Target, an S-protein homolog from Erythranthe guttata: MASEKRKCIITPKYTIYVANSLPSDSPQLRLHCASKDDDLGFHNLTTGQIFKWDFCNSYIQNTLFFCHLWWGSKDRAFVVFSSKHRNECFSHSCYWEADPEGILFDGVYPPQILVKYYDWKNASGI

Starting binder, a nanobody (VHH): DVQLQASGGGSVQAGGSLRLSCVASQNVVTLPTLGWYRQVPGSQRERVALISRNREDYAGSVEGRFTISRDNAKNSIYLQMNNLKPEDSAVYYCRALKNRIYWGQGTQVTVSS

A model of the two together, with the target as the first chain:
Amino acid sequence: MASEKRKCIITPKYTIYVANSLPSDSPQLRLHCASKDDDLGFHNLTTGQIFKWDFCNSYIQNTLFFCHLWWGSKDRAFVVFSSKHRNECFSHSCYWEADPEGILFDGVYPPQILVKYYDWKNASGI
Amino acid sequence: DVQLQASGGGSVQAGGSLRLSCVASQNVVTLPTLGWYRQVPGSQRERVALISRNREDYAGSVEGRFTISRDNAKNSIYLQMNNLKPEDSAVYYCRALKNRIYWGQGTQVTVSS
Repeated sequence: MASEKRKCIITPKYTIYVANSLPSDSPQLRLHCASKDDDLGFHNLTTGQIFKWDFCNSYIQNTLFFCHLWWGSKDRAFVVFSSKHRNECFSHSCYWEADPEGILFDGVYPPQILVKYYDWKNASGI
Repeated sequence: DVQLQASGGGSVQAGGSLRLSCVASQNVVTLPTLGWYRQVPGSQRERVALISRNREDYAGSVEGRFTISRDNAKNSIYLQMNNLKPEDSAVYYCRALKNRIYWGQGTQVTVSS
């Protein structure tokens, strides 16, 4: 816990949030998030739960995290953070929300304006 | 835990007005993002309006007709719905985000032509 704060002496610390805003009477949200160097594992979220983690943006600006989210027969894989687009996370927070209409984003936590970035896809790839 | 109780639904003719209320079990100043959502049976729940400390955001279909507001003294948010249309008929839910997302129970709005 404390060692991660010390690693961000030179570069900013970012926090990524992935929240479940899906109906409680629908399947739970399953997620898997990773970067080249860090695999955060698989997690199941009940409605309202938020999965979050911190990391230090790399000095050479090449940090990339992606998440794969599953919701019943639907899924979506997408980039949750890229150093090339880090300015979209205005306060060094990137908030993603799984909603029935899709995957929503706000570059500030707590979110103020949610914008849909991605649609859900059928898990078979169709 | 945050408990939310929505009320103020009812039946009204098209062109009419209603005001929905949502009372929170915690001080609404500690709830940085609050909102109203609605759901028509057989459809997905959709965002109607969000309120934060400095911003209000509306779905395009209700902009100019609906106004979200906050009353810190009553621990409440409101949705003033003017010039109601039959397509506004739905169950309306309030939502709060803090350390997680909290949902209120719904209140039915029915707009007849």

The site combines a strand surface, including target S21's neighbours A19 and N20, G48 to I50, Y95 and E97, with loops at P100 to E101 and Y109 to L114. The nanobody's CDR3 lies across the strands and reaches Y109 and P111, CDR1 and CDR2 follow the stretch from P110 to L114, and the framework meets target P100, E101 and L114. Nanobody positions are numbered sequentially along the chain.

All structures and binding outcomes here come from computation, not measurement. Each candidate is built on and compared with the parent sequence, the best design up to that point.

## Candidate 1: R95K

Binder R95, in CDR3, forms a hydrogen bond with target S21 and a salt bridge with target E97. Predicted affinity following R95K turns out about unchanged, and the parent sequence stays. Lysine keeps both interactions, and binder I101 gains a contact with E97. Either long, positive side chain appears to serve.

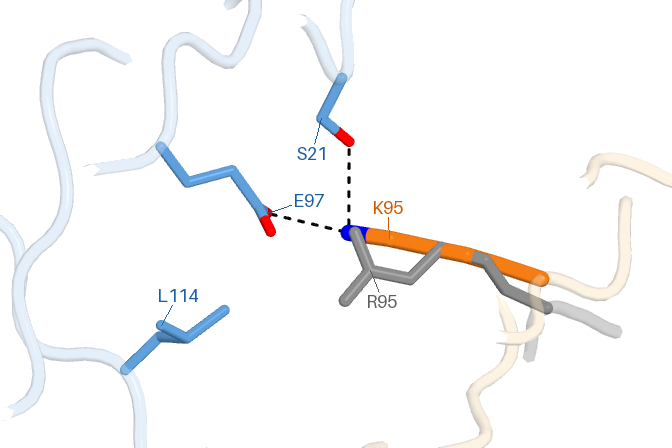
R95K near target S21, E97 and L114, with the old side chain in gray, the new one in orange and target residues in blue. The close-ups each come from a single predicted structure, whose polar contacts are dashed; the text goes by what most predictions agree on, which may be fewer bonds.

## Candidate 2: R95S

Consider R95S, which replaces the same partner of target S21 and E97 with a short, neutral residue. It is predicted to worsen binding greatly and is dropped. No reliable pose emerges. Since lysine is tolerated, the likely loss is the reach and charge needed to pair with E97.

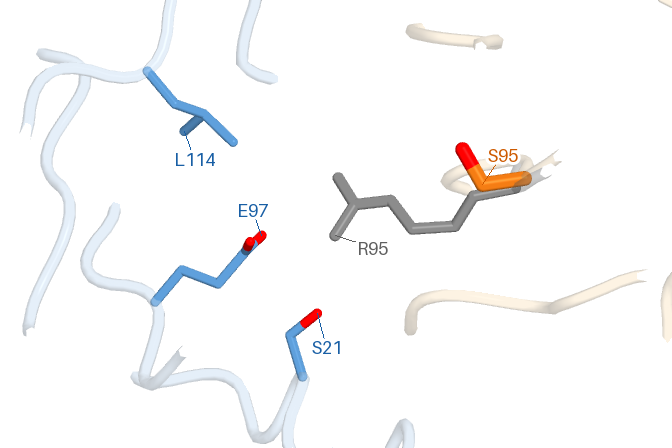
R95S laid onto the earlier design's pose, near target S21, E97 and L114.

## Candidate 3: N54E/R55K/N99D

In CDR2, N54 has no consistent target contact and R55 rests against target I113; in CDR3, N99 grazes target I50 and Y109. After N54E/R55K/N99D, the computed affinity is higher, and this becomes the parent sequence. K55 contacts both Q112 and I113, while E54 brushes Q112 and D99 brushes I50. The broader contact or the more negative charge may help, but no single mutation can be credited.

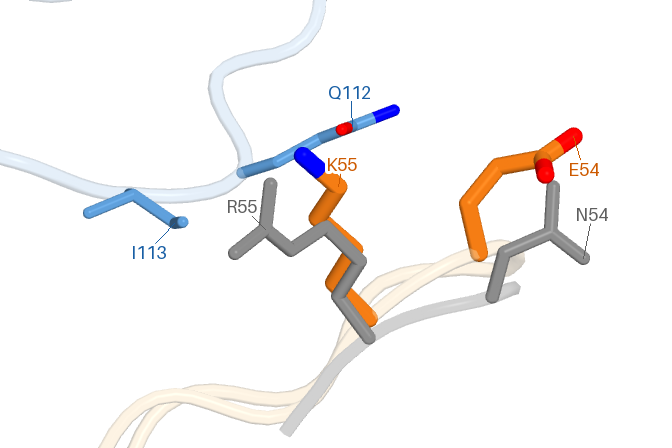
R55K and N54E beside target Q112 and I113.

## Candidate 4: R100M

Binder R100, in CDR3, hydrogen-bonds to the backbone of target T47 and lies against G48. The R100M variant matches the parent sequence in predicted affinity and is not adopted. Methionine keeps the G48 contact without the hydrogen bond, suggesting that neither that bond nor the positive charge is essential.

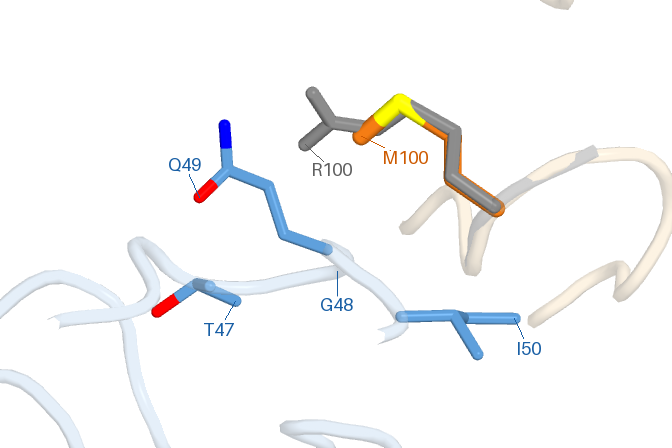
R100M beside target T47, G48, Q49 and I50.

## Candidate 5: D57L

Binder D57, in CDR2, sits against target I113. With D57L in place, the modelled binding is far weaker, so aspartate stays. Leucine still touches I113, but binder L50 loses target L114 and binder K55 loses Q112. A hydrophobic residue might seem a natural partner for isoleucine, yet aspartate may be helping to position its CDR2 neighbours.

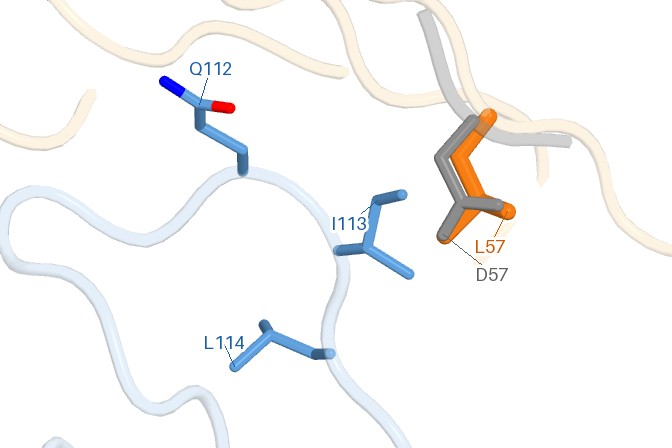
D57L beside target Q112, I113 and L114.

## Candidate 6: E54G/L97G/R100G

Binder E54 brushes target Q112, L97 in CDR3 nestles against target Y95, Y109 and P111, and R100 meets T47 and G48. In predicted binding, E54G/L97G/R100G is a large step backward and is discarded. The model finds no dependable pose. Glycines remove packing surface and loosen loops; losing L97 is a plausible cause, but its effect is not isolated.

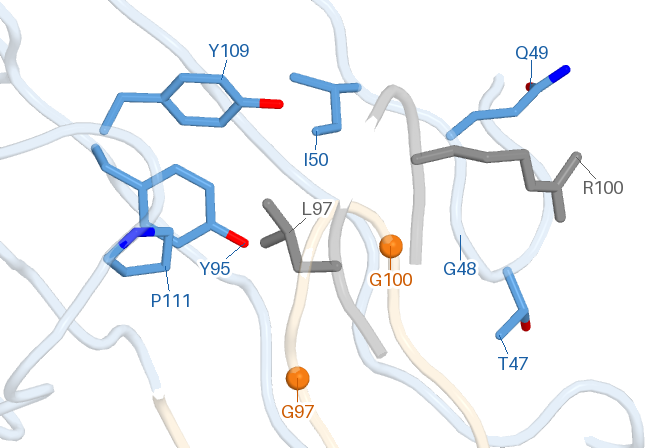
R100G and L97G with target T47 to I50, Y95, Y109 and P111.

## Candidate 7: P32L

Binder P32, in CDR1, touches target P110. Computed affinity following P32L turns out higher, and the mutation joins the parent sequence. Leucine keeps P110 and also reaches Y109, probably because its longer nonpolar side chain can cover both rings.

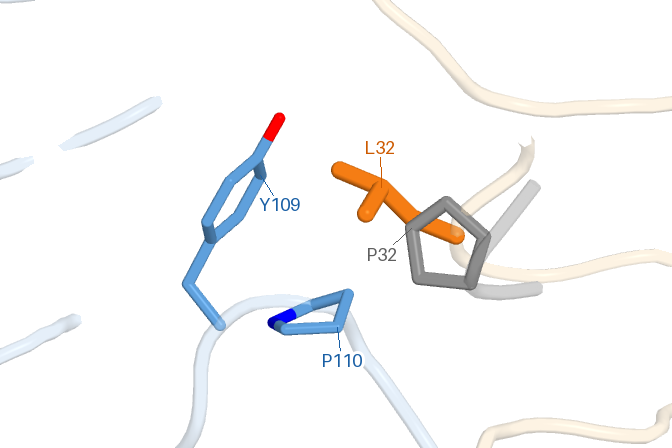
P32L beside target Y109 and P110.

## Candidate 8: I101Y

Binder I101, in CDR3, packs against target S21 and G48 and shares a backbone hydrogen bond with G48. Consider I101Y, which is expected to weaken binding sharply and is not kept. Tyrosine retains the backbone bond, contacts target Y95 and hydrogen-bonds to Y95 and E97. However, the packing on S21 and G48 disappears, as does binder R47's bond to the L114 backbone. The larger ring probably disturbs the fit more than its new bonds repay.

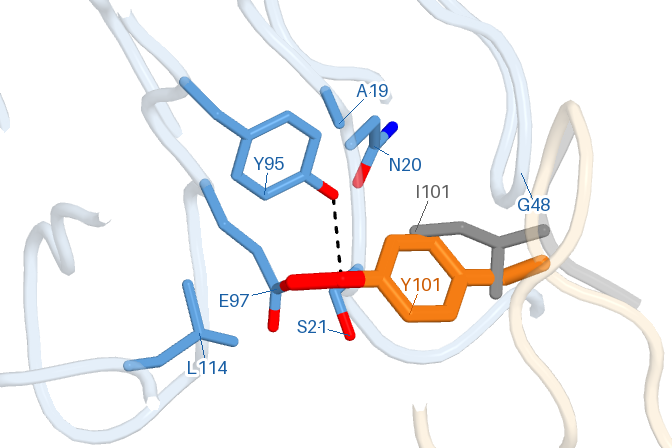
I101Y among target A19, N20, S21, G48, Y95, E97 and L114.

## Candidate 9: R53G

Binder R53, in CDR2, makes no lasting contact with the target. After R53G, the predicted affinity is higher, and the mutation is carried forward. Glycine makes no lasting contact either, so contacts do not explain the gain. An effect on loop shape or overall charge is possible.

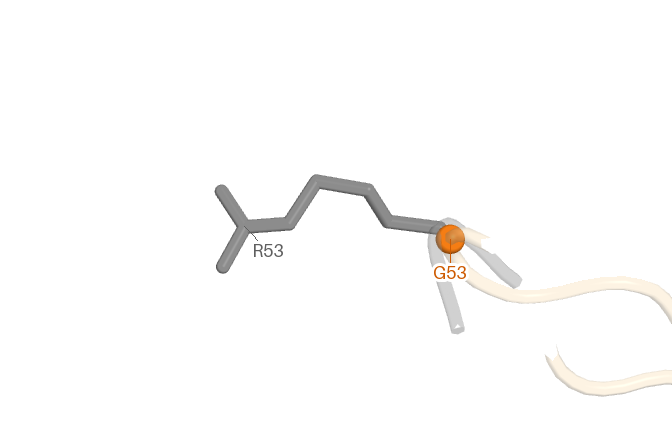
R53G, with no target residue close enough to be drawn.

## Candidate 10: R100E

This mutation reverses the charge of binder R100, which bonds to the target T47 backbone and rests on G48. The R100E variant has lower computed affinity than the parent sequence and is set aside. Glutamate touches G48 and Q49 but lacks the T47 bond. Methionine lacks it too at no apparent cost, so the negative charge is the likelier problem.

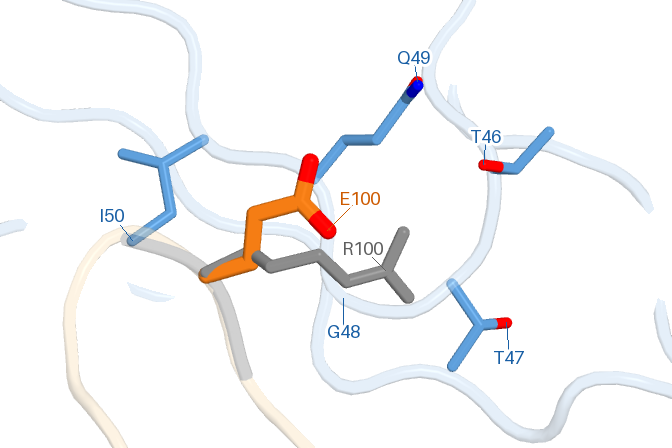
R100E beside target T46 to I50.

## Candidate 11: L50Y

Binder L50, in CDR2, makes a hydrophobic contact with target L114. With L50Y in place, the target is predicted to be engaged less well, and leucine stays. Tyrosine touches Q112 and hydrogen-bonds to the backbone of Q112, I113 and L114, while binder S52 gains a bond to the P111 backbone. But binder T33 loses its own bond to P111, and neither position 50 nor R47 now packs against L114. The added polar contacts seem a poor exchange for these.

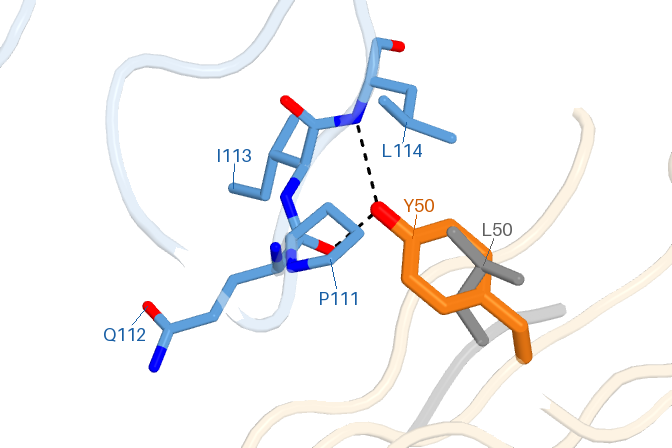
L50Y along target P111 to L114.

## Candidate 12: L32R

Binder L32 covers target Y109 and P110. In modelled binding, L32R is a major step backward, leaving the parent sequence unchanged. Arginine keeps only P110, although binder S52 gains a bond to the P111 backbone. Proline also reaches only P110, so the size of the loss may reflect placing a charge against a largely nonpolar patch.

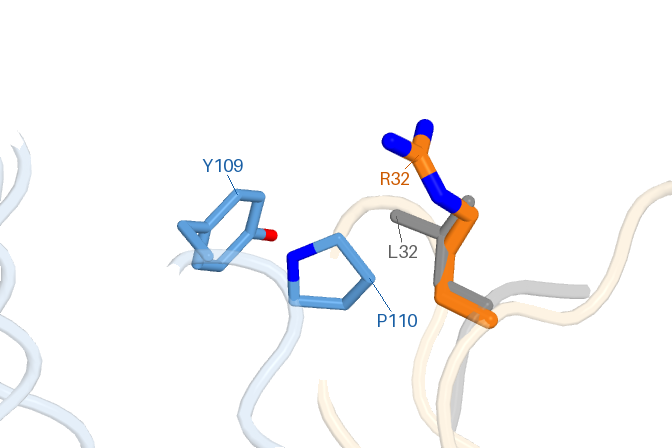
L32R beside target Y109 and P110.

## Candidate 13: D57L

The mutation of binder D57, next to target I113, returns in a parent sequence that now carries L32 and G53. Predicted affinity following D57L again turns out much lower, and it is rejected. Leucine keeps I113, and binder L50 once more loses L114. The repetition supports an indirect role for aspartate in arranging this part of the interface.

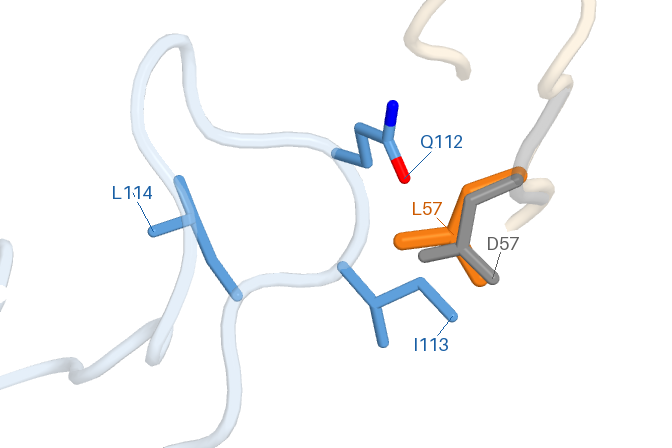
D57L near target Q112, I113 and L114.

## Candidate 14: S52G

Binder S52, in CDR2, lies against target Q112. Consider S52G, which tends to worsen predicted binding and is not retained. Glycine only skims P111 and Q112, though binder K98 regains a backbone hydrogen bond to Y109. A side chain at 52 probably helps fill the space against the target loop.

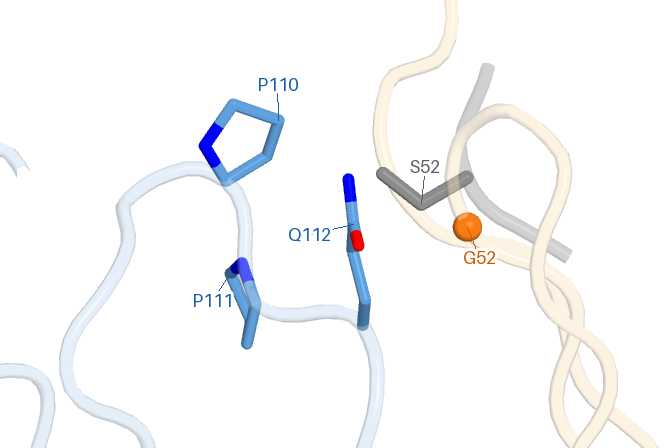
S52G beside target P110, P111 and Q112.

## Candidate 15: S52T

Here binder S52, the neighbour of target Q112, gains a methyl group. After S52T, the computed affinity is about the same, so serine remains. Threonine keeps Q112, adds P110 and hydrogen-bonds to the P111 backbone. Either small hydroxyl residue seems adequate, with no clear benefit from the extra contacts.

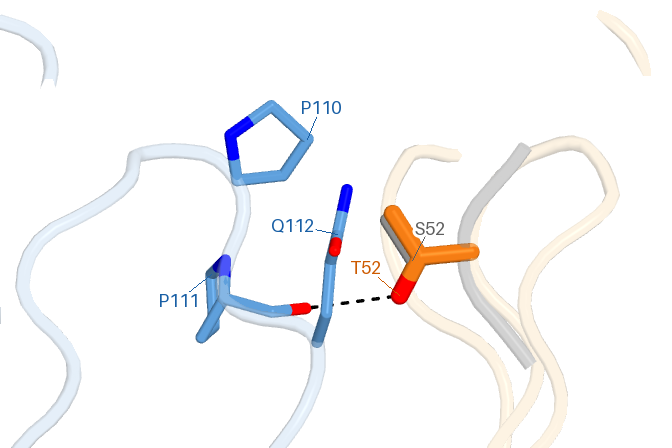
S52T beside target P110, P111 and Q112.

## Candidate 16: T33W/L50I/R100H

Binder T33, in CDR1, touches target P111 and bonds to its backbone; L50 contacts L114, and R100 meets T47 and G48. The T33W/L50I/R100H variant falls far below the parent sequence in predicted affinity and is dropped. No trustworthy pose results. Tryptophan could crowd P111 and cannot reproduce threonine's hydroxyl bond, but any of the three mutations may contribute.

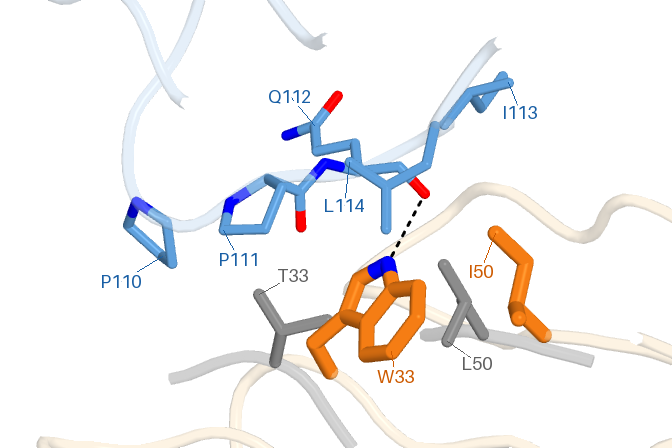
T33W and L50I along target P110 to L114.

## The resulting design

The best design overall is candidate 9, which carries P32L/R53G/N54E/R55K/N99D: DVQLQASGGGSVQAGGSLRLSCVASQNVVTLLTLGWYRQVPGSQRERVALISGEKEDYAGSVEGRFTISRDNAKNSIYLQMNNLKPEDSAVYYCRALKDRIYWGQGTQVTVSS

It is predicted to bind far better than the starting nanobody, and its interface is modelled with confidence.

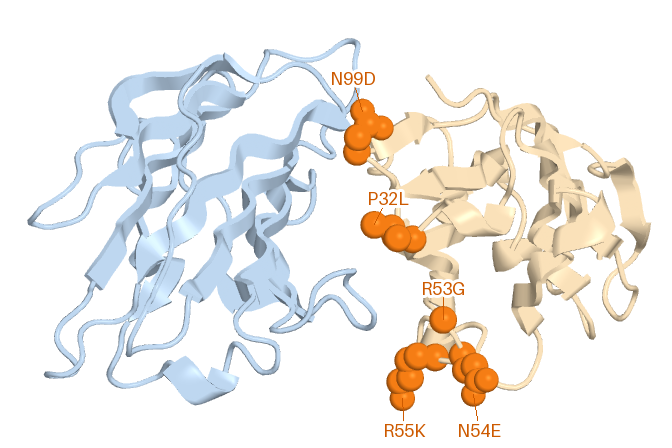
The whole final complex, with the target in pale blue, the binder in pale orange and side chains that differ from the start as orange spheres.

## What this target wants

On the strands, the predictions favor arginine or lysine at binder 95 to pair with target E97 and S21, and isoleucine over tyrosine at 101, against target S21 and G48. Binder 100 accepts arginine or methionine.

Along target Y109 to L114, they favor leucine at binder 32 and 50, serine or threonine at 52, and aspartate at 57. Glycine at 53 and the E54/K55/D99 combination are also favored, for less certain reasons. Binder T33 and L97 contact target P111, and framework Q44 and R47 hold target P100, E101 and L114. None of these four is mutated alone, so keeping them is a precaution.

The predictions argue against serine at binder 95, arginine at 32, glutamate at 100, glycine at 52, leucine at 57 and tyrosine at 50 or 101. At those last two positions, preserving the existing packing appears to matter more than adding hydrogen bonds.